The binder, an antibody Fv, covered a mixed surface on a response regulator from Oligoflexus sp.: a hydrophobic patch where a strand meets a helix, and a polar loop leading into another helix.

Target sequence (possibly one domain of the protein): MGRILAVDDSEVILAELQTILKKDGHEVFVAPNGAAGVAMAQQVAPLDVIITDFNMPEMNGVELTQAIKKDSRFSQTSIVMLTTENSTELRKQGLDAGVRVWIVKPVHGESLCKVIGKLLKPKAA

Starting design: VH: QVQLVQSGAEVKKPGSSVKVSCKASGYTSTEREIHWVRQAPGQGLEWIGYIMLDFGYIEYNQNFKDKATITADESTNTAYMELSSLRSEDTAFYFCARSDDAFGYWGQGTTVTVSS VL: DIQLTQSPSSLSASVGDRVTMSCKSSQSLLTSYINRNYLAWYQQKPGKAPKLLIYWADKLESGVPSRFSGSGSGTDFTLTISSLQPEDIATYYCHQRRGGHTFGGGTKLEIK

Here is the predicted structure of the unmutated complex.
């Protein structure tokens, strides 16, 4: 079970993610944009995973990642990008900002849940 | 040097299954996806799907989701594609490819022949 | 689904000729965020895997001869060979990755 925040400016995508992730046994929080995503993260900390869209007005998913990673409460929070964008340049910008996994839409629920499961497992040293 | 080496040619009967492997060697820091593409004799190219070798995220072309099962073994850098319930129209050349901004690296291809 | 239509389906030309071929997409392949077209061109010879020539519609892949060039944006794209060589006998495919992955039907190039 994980605590997951989904950030996307599409209500349809947020509803789909809630359905997929709650069915897999996770506690799910949602936000409709980057600024709301930052505020929600602060309100519901701690978080295990944040799933964010890239293309959002005013604060895109990479900028959201940068804002989250400045806060030490989220140093162990894994960031998953879920986006229609699929360029190597943007993927590199995401990785440099702290994105762990870059997934191109449309989302495939079973595969997403497998990724989340791997991100939630602690690795023994 | 990035290389993709595929398993050898297969001859199968209708109704059976086949598993093709694609071993990646060499290093690329920007791409972990292995894509599968088929080409029926005398025909064009058709994308089947991909897998992320590290996280196991899979996407299928909708036309293949009931035909193909893509898996991976991260410890050997190997992707697999299994084709089930083979029919004669599954006779094709099957390629794996690595993607970054395009398919820059391709396996040598594996011929699968389905004949009764 | 994004469909790609290539034309002509076959083409015959002489060594030294300038050759062009077309790829048309049912939807725009341009993303405004990075201002790039998610279109690539491949050369395939019989019995061989495709070889990448052009990516982002107009960027030449490393090691590809400079006689190859790509142009176009949005829905209409062209591959050009400025001076046809004997080794350019092949089938040429366009490929989009803006939404899923789709290949065009190919243009078979022959030399007289």
């Amino acid at each position: 079970m994980g605590r997951i925040l989904a950030v996307d400016d599409s209500e349809v995508i947020l509803a789909e993610l809630q359905t997929i992730l709650k069915k897999d046994g996770h506690e799910v929080f949602v936000a409709p944009n980057g600024a709301a995503g930052v505020a929600m993260a602060q309100q519901v900390a701690p978080l295990d995973v944040i799933i964010t869209d890239f293309n959002m007005p005013e604060m895109n998913g990479v900028e959201l990642t940068q804002a989250i990673k400045k806060d030490s409460r989220f140093s162990q929070t894994s960031i998953v990008m879920l986006t229609t964008e699929n360029s190597t340049e943007l993927r590199k910008q995401g990785l440099d900002a702290g994105v762990r996994v870059w997934i191109v839409k449309p989302v495939h629920g079973e595969s997403l849940c497998k990724v989340i499961g791997k991100l939630l497992k602690p690795k023994a040293a | 040097q990035v290389q993709l080496v595929q398993s050898g040619a297969e001859v199968k009967k209708p109704g059976s299954s086949v598993k093709v492997s694609c071993k990646a060697s060499g290093y690329t820091s920007t791409e972990r996806e292995i894509h599968w593409v088929r080409q029926a004799p005398g025909q064009g190219l058709e994308w089947i799907g991909y897998i992320m070798l590290d996280f196991g995220y899979i996407e299928y072309n909708q036309n293949f989701k009931d035909k193909a099962t893509i898996t991976a073994d991260e410890s050997t850098n190997t992707a697999y594609m299994e084709l089930s319930s083979l029919r004669s129209e599954d006779t094709a050349f099957y390629f794996c490819a690595r993607s970054d901004d395009a398919f820059g690296y391709w396996g040598q291809g594996t011929t699968v022949t389905v004949s009764s | 689904d994004i469909q790609l239509t290539q034309s002509p389906s076959s083409l015959s030309a002489s060594v030294g000729d300038r050759v062009t071929m077309s790829c048309k997409s049912s939807q725009s392949l341009l993303t405004s965020y990075i201002n790039r077209n998610y279109l690539a061109w491949y050369q395939q010879k019989p019995g061989k895997a495709p070889k990448l020539l052009i990516y982002w519609a107009d960027k030449l892949e490393s090691g590809v001869p400079s006689r190859f060039s790509g142009s176009g944006s949005g829905t209409d794209f062209t591959l050009t060979i400025s001076s046809l060589q004997p080794e350019d006998i092949a089938t040429y495919y366009c490929h989009q990755r803006r939404g899923g992955h789709t290949f065009g039907g190919g243009t078979k190039l022959e030399i007289k």

Heavy-chain residues carry the prefix H:, light-chain residues L:, and target residues none. Numbering is sequential along each chain, not by an antibody scheme. All structures and binding effects here were computed, not measured.

At the start, CDR-H2 lay across Val101, Ile103 and the residues from His108 to Leu119. The light chain met Glu85, Asn86 and Leu90, while H:Glu31 and H:Glu33 formed salt bridges with Arg91. Each step changed the parent sequence, meaning the best design up to that point.

## Step 1: L:Thr31Asn and L:Ile34Arg

In CDR-L1, L:Thr31 hydrogen-bonded to Glu85 and L:Ile34 packed against Leu90. The variant was predicted to bind far more weakly than the parent sequence, which was kept.

L:Asn31 only grazed Glu85, and L:Tyr38 lost its bond to that residue too. L:Arg34 traded Leu90 for a salt bridge with Glu89. The new ion pair probably could not repay these losses, though neither change can be blamed alone.

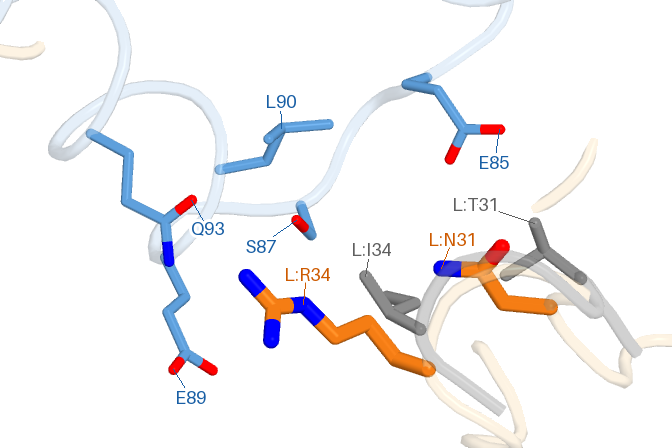
L:Ile34Arg and L:Thr31Asn near Glu85, Glu89 and Leu90, with old side chains gray, new ones orange and target residues blue. Only one of the repeated predictions is pictured each time, with dashes for its possible hydrogen bonds; the text goes by what most predictions agree on, which may be fewer bonds.

## Step 2: L:Tyr33Ser and L:Tyr38Phe

L:Tyr33 rested on Phe54 and Leu90 and hydrogen-bonded to Asn60. L:Tyr38, also in CDR-L1, packed on Asn86 and bonded to its backbone and to Glu85. Grafting in both changes left the predicted grip about the same, and the pair was not kept.

L:Ser33 found a hydrogen bond to Glu85. L:Phe38 packed on Asn86 and Ser87 but, lacking a hydroxyl, made neither of tyrosine's bonds. A gain and a loss may have cancelled.

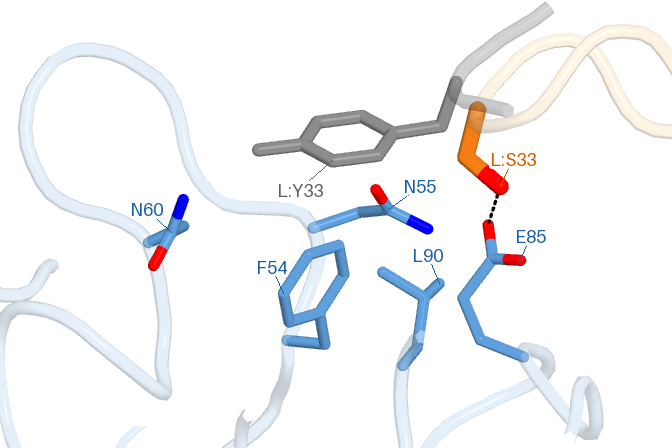
L:Tyr33Ser with Phe54, Asn60, Glu85 and Leu90.

## Step 3: L:Arg97Val

L:Arg97, in CDR-L3, lay against Asn86 and hydrogen-bonded to its side chain and backbone. The prediction flagged a large affinity loss, and arginine stayed.

Valine scarcely reached Asn86, presumably because its short, nonpolar side chain could neither span the gap nor donate a hydrogen bond. A new salt bridge between H:Glu74 and Lys118 did not compensate.

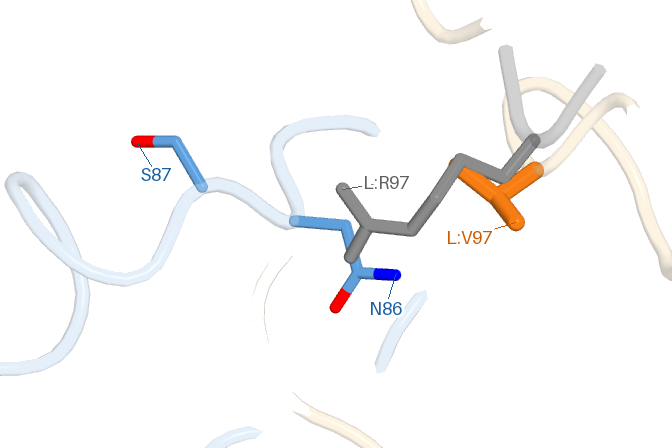
L:Arg97Val beside Asn86 and Ser87.

## Step 4: L:Tyr33Ser

This change, made alone, again removed the tyrosine that touched Phe54, Leu90 and Asn60. The variant was predicted to perform better against the target and became the parent sequence.

L:Ser33 again bonded to Glu85, suggesting that a small donor beside this carboxylate was worth more than the ring's packing. The comparison also implies that L:Tyr38Phe had offset the benefit in step 2.

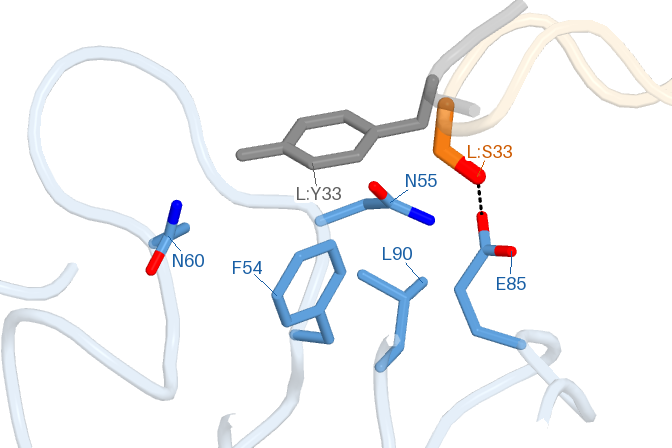
L:Tyr33Ser among Phe54, Asn55, Asn60, Glu85 and Leu90.

## Step 5: H:Phe55Trp

H:Phe55, in CDR-H2, sat against Val101, Val115, Lys118 and Leu119. The variant was predicted to bind more tightly than the parent sequence, and the change was carried forward.

Tryptophan touched the same residues. Its larger ring likely covered more of this hydrophobic patch, including the aliphatic stem of Lys118.

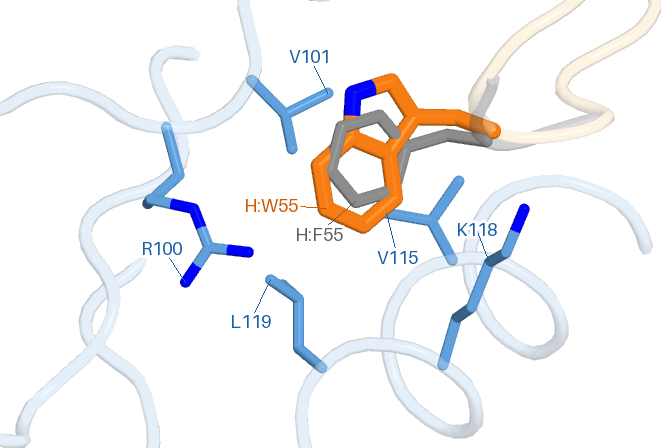
H:Phe55Trp with Val101, Val115, Lys118 and Leu119.

## Step 6: H:Tyr57Lys and L:Trp56His

H:Tyr57, in CDR-H2, packed against Ile103, His108, Ser111, Leu112 and Val115, and hydrogen-bonded to the His108 backbone. L:Trp56, in CDR-L2, rested on Ser87. Together the changes greatly loosened the predicted grip and were dropped.

The variant could not be placed reliably on the target, so its contacts are unknown. A charged lysine would plausibly suit the largely nonpolar site poorly, but the histidine may also have contributed.

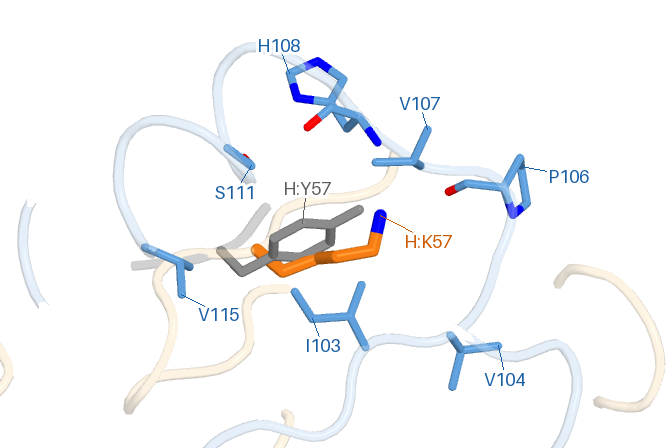
H:Tyr57Lys laid onto the earlier design's pose, near Ile103, His108, Ser111 and Val115.

## Step 7: H:Glu31Gln and L:Tyr38Thr

By now H:Glu31, in CDR-H1, had no consistent target contact, while L:Tyr38 still packed on Asn86 and bonded to its backbone. Predicted affinity was essentially unchanged, so the parent sequence stood.

H:Gln31 packed on Trp102 and bonded to its backbone, whereas L:Thr38 made no lasting contact. One effect may have balanced the other.

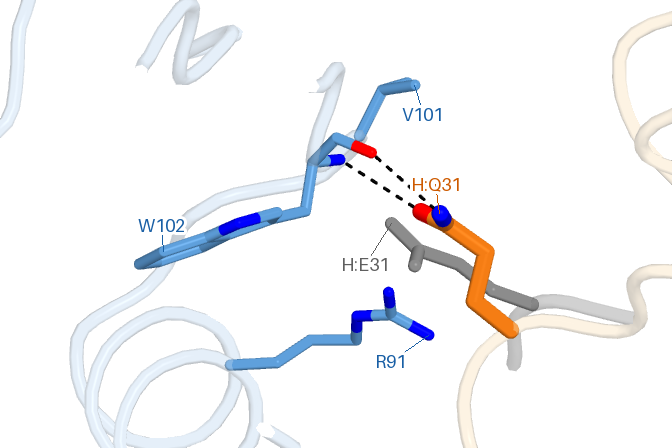
H:Glu31Gln near Arg91, Val101 and Trp102.

## Step 8: L:Ser33Tyr and L:Tyr38Ile

L:Ser33 bonded to Glu85, and L:Tyr38 held Asn86. The variant was predicted to perform far worse than the parent sequence and was set aside.

The restored L:Tyr33 packed on Phe54 and Asn55 instead of bonding to Glu85, and L:Ile38 had no stable partner. L:Arg97 also lost its packing on Asn86 and came close to the like-charged Arg91. Reversing step 4 probably explains part of the loss, with further disruption along the polar loop adding to it.

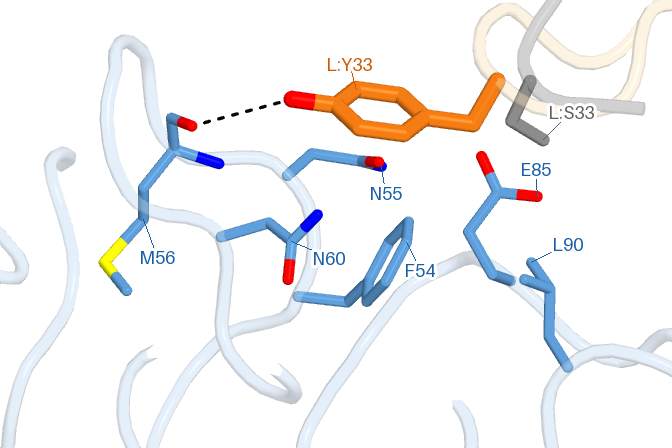
L:Ser33Tyr with Phe54, Asn55, Glu85 and Leu90.

## Step 9: L:Arg97Tyr

L:Arg97 still packed on Asn86 and bonded to its side chain and backbone. The variant was predicted to bind more weakly, and arginine was retained.

Tyrosine only brushed Asn86, although L:Tyr38 regained its bond to Glu85. Since neither valine nor a large ring replaced arginine, the position seems to need a long, flexible hydrogen-bond donor.

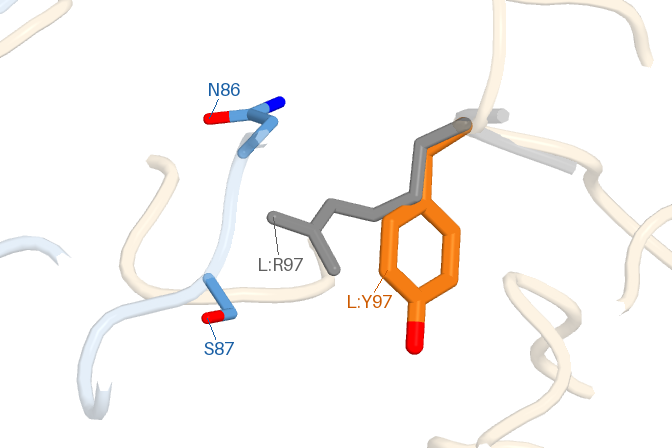
L:Arg97Tyr beside Asn86 and Ser87.

## Step 10: H:Tyr57Phe and L:Ile34Phe

H:Tyr57 lay between Ile103 and Val115 and bonded to the His108 backbone, while L:Ile34 packed on Leu90. Introducing both phenylalanines sharply weakened the predicted grip, and neither was kept.

No trustworthy pose emerged. Losing the tyrosine hydroxyl could have cost the bond to His108, or a ring at L:34 could have crowded Leu90. This pair cannot distinguish the two explanations.

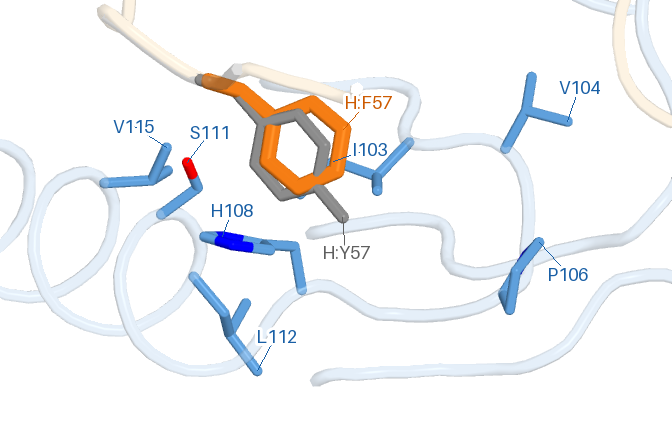
H:Tyr57Phe laid onto the earlier design's pose, near Ile103, His108, Leu112 and Val115.

## Step 11: H:Glu31Tyr and L:Thr31Ser

H:Glu31 had no regular partner on the target, and L:Thr31 now only skimmed Glu85. The prediction signalled an affinity gain, and this variant became the parent sequence.

L:Ser31 hydrogen-bonded to Glu85, as did L:Tyr38. L:Ser33 added a bond to Asn55, and L:Arg98 one to the Thr84 backbone. L:Arg97 gave up its packing and side-chain bond with Asn86, keeping the backbone bond, and a salt bridge from H:Glu74 to Lys118 was lost. The richer polar network may explain the gain. H:Tyr31 made no persistent contact, but neither change was tested alone.

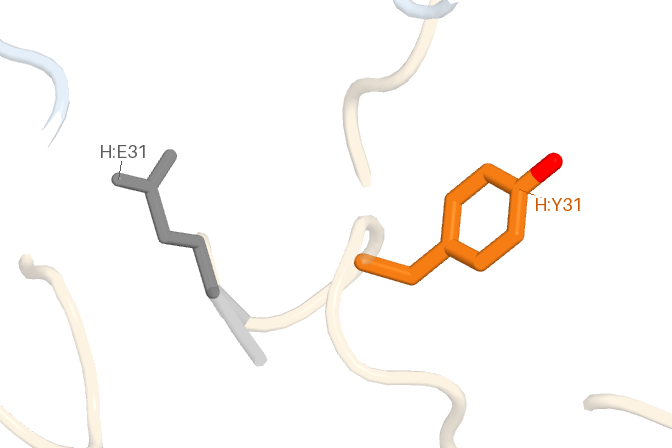
H:Glu31Tyr, with the old binder laid onto the new pose and no target residue close enough to be drawn.

## Step 12: H:Trp55Arg and H:Asp101Gln

H:Trp55 covered Val101, Val115, Lys118 and Leu119. H:Asp101, in CDR-H3, packed on Thr88 and bonded to its side chain and backbone. The variant was predicted to fare much worse than the parent sequence and was discarded.

Its position on the target was too uncertain to read contacts from. Arginine would put positive charge on a hydrophobic patch beside Lys118, and glutamine might not reproduce aspartate's bonds. Either could be responsible.

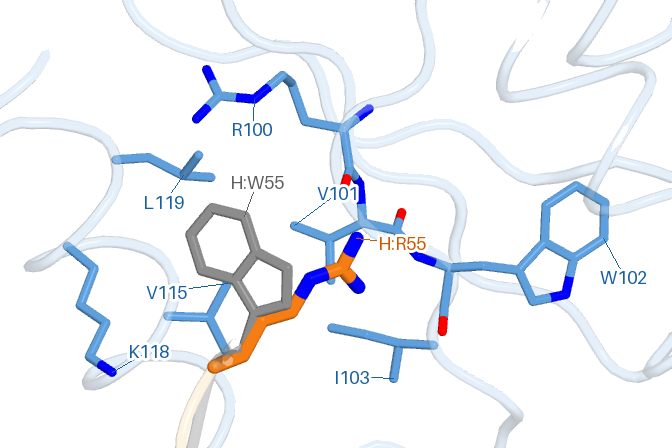
H:Trp55Arg laid onto the earlier design's pose, near Val101, Val115, Lys118 and Leu119.

## Step 13: H:Ile58Leu and L:Ser31His

H:Ile58, in CDR-H2, bonded through its backbone to Ser111, and L:Ser31 bonded to Glu85. Predicted binding was far weaker, so the parent sequence was unchanged.

H:Leu58 preserved the backbone bond, while L:His31 packed on Glu85 and bonded to Thr84 instead. The bonds that L:Ser33, L:Tyr38 and L:Arg98 had gained in step 11 disappeared, although L:Arg97 recovered its contacts with Asn86 and H:Tyr31 reached Trp102. Histidine's bulk may have upset the network, but an effect of leucine cannot be excluded.

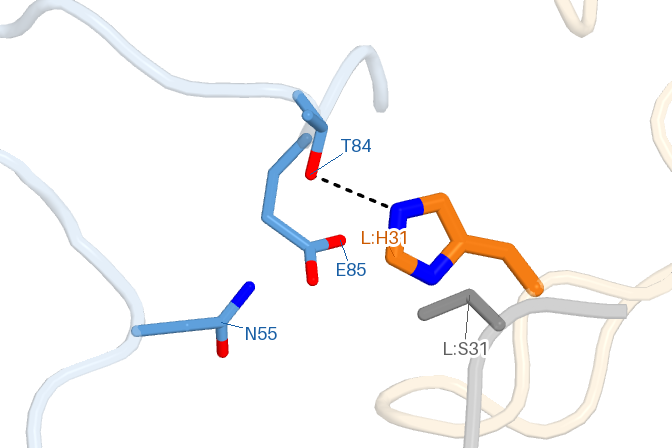
L:Ser31His with Asn55, Thr84 and Glu85.

## Step 14: H:Gly56Ser

H:Gly56, between the aromatic residues of CDR-H2, made only glancing contact with Ser111 and Lys118. Adding serine loosened the predicted grip greatly, and glycine stayed.

Serine touched the same residues just as lightly, and H:Met52 lost its packing on Ile103. These contacts hardly explain so large a loss. Glycine may allow a backbone turn that serine strains.

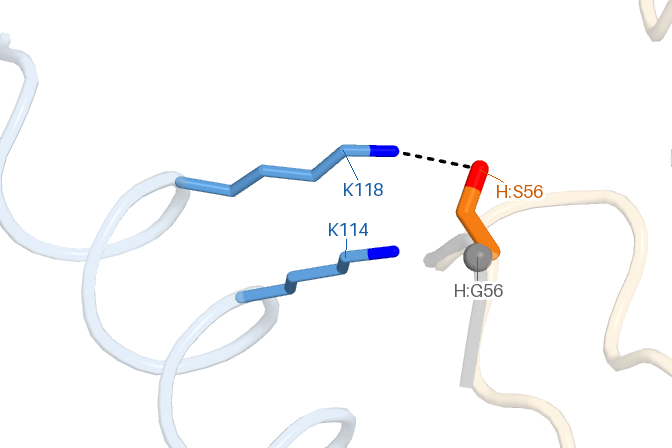
H:Gly56Ser near Lys114 and Lys118.

## What this target wants from a binder

The best design came from step 11 and carried H:Glu31Tyr, H:Phe55Trp, L:Thr31Ser and L:Tyr33Ser. It was predicted to bind far better than the start, with a confidently modelled interface.

Final design: VH: QVQLVQSGAEVKKPGSSVKVSCKASGYTSTYREIHWVRQAPGQGLEWIGYIMLDWGYIEYNQNFKDKATITADESTNTAYMELSSLRSEDTAFYFCARSDDAFGYWGQGTTVTVSS VL: DIQLTQSPSSLSASVGDRVTMSCKSSQSLLSSSINRNYLAWYQQKPGKAPKLLIYWADKLESGVPSRFSGSGSGTDFTLTISSLQPEDIATYYCHQRRGGHTFGGGTKLEIK

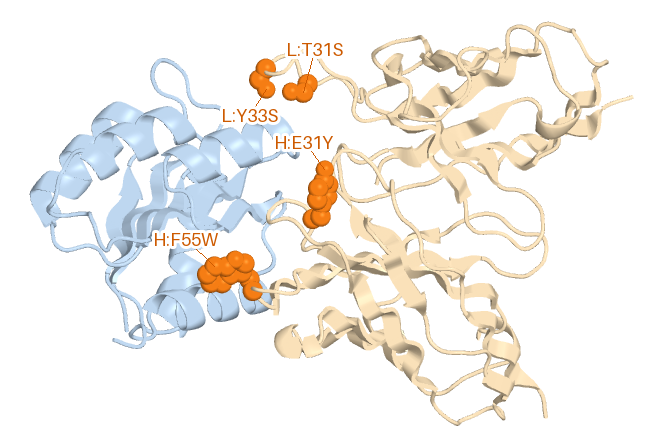
The final complex, with the target pale blue, the binder pale orange and side chains that differ from the start as orange spheres.

On the hydrophobic patch, the predictions favor a large aromatic at H:55, with tryptophan ahead of phenylalanine, and glycine at H:56. They also support keeping H:Tyr57 against Ile103, His108 and Val115, although it was only ever changed alongside another residue.

Along the polar loop, they favor hydrogen-bond donors: small serines at L:33 and, less certainly, L:31 for Glu85, with L:Tyr38 and the long L:Arg97 for Asn86. The best design also kept L:Ile34 on Leu90, H:Asp101 on Thr88 and H:Glu33 paired with Arg91, though none was tested alone.

The predictions argue against adding a side chain at H:56, or placing valine or tyrosine at L:97. More tentatively, they discourage positive charge on the hydrophobic patch and bulky residues crowding Glu85.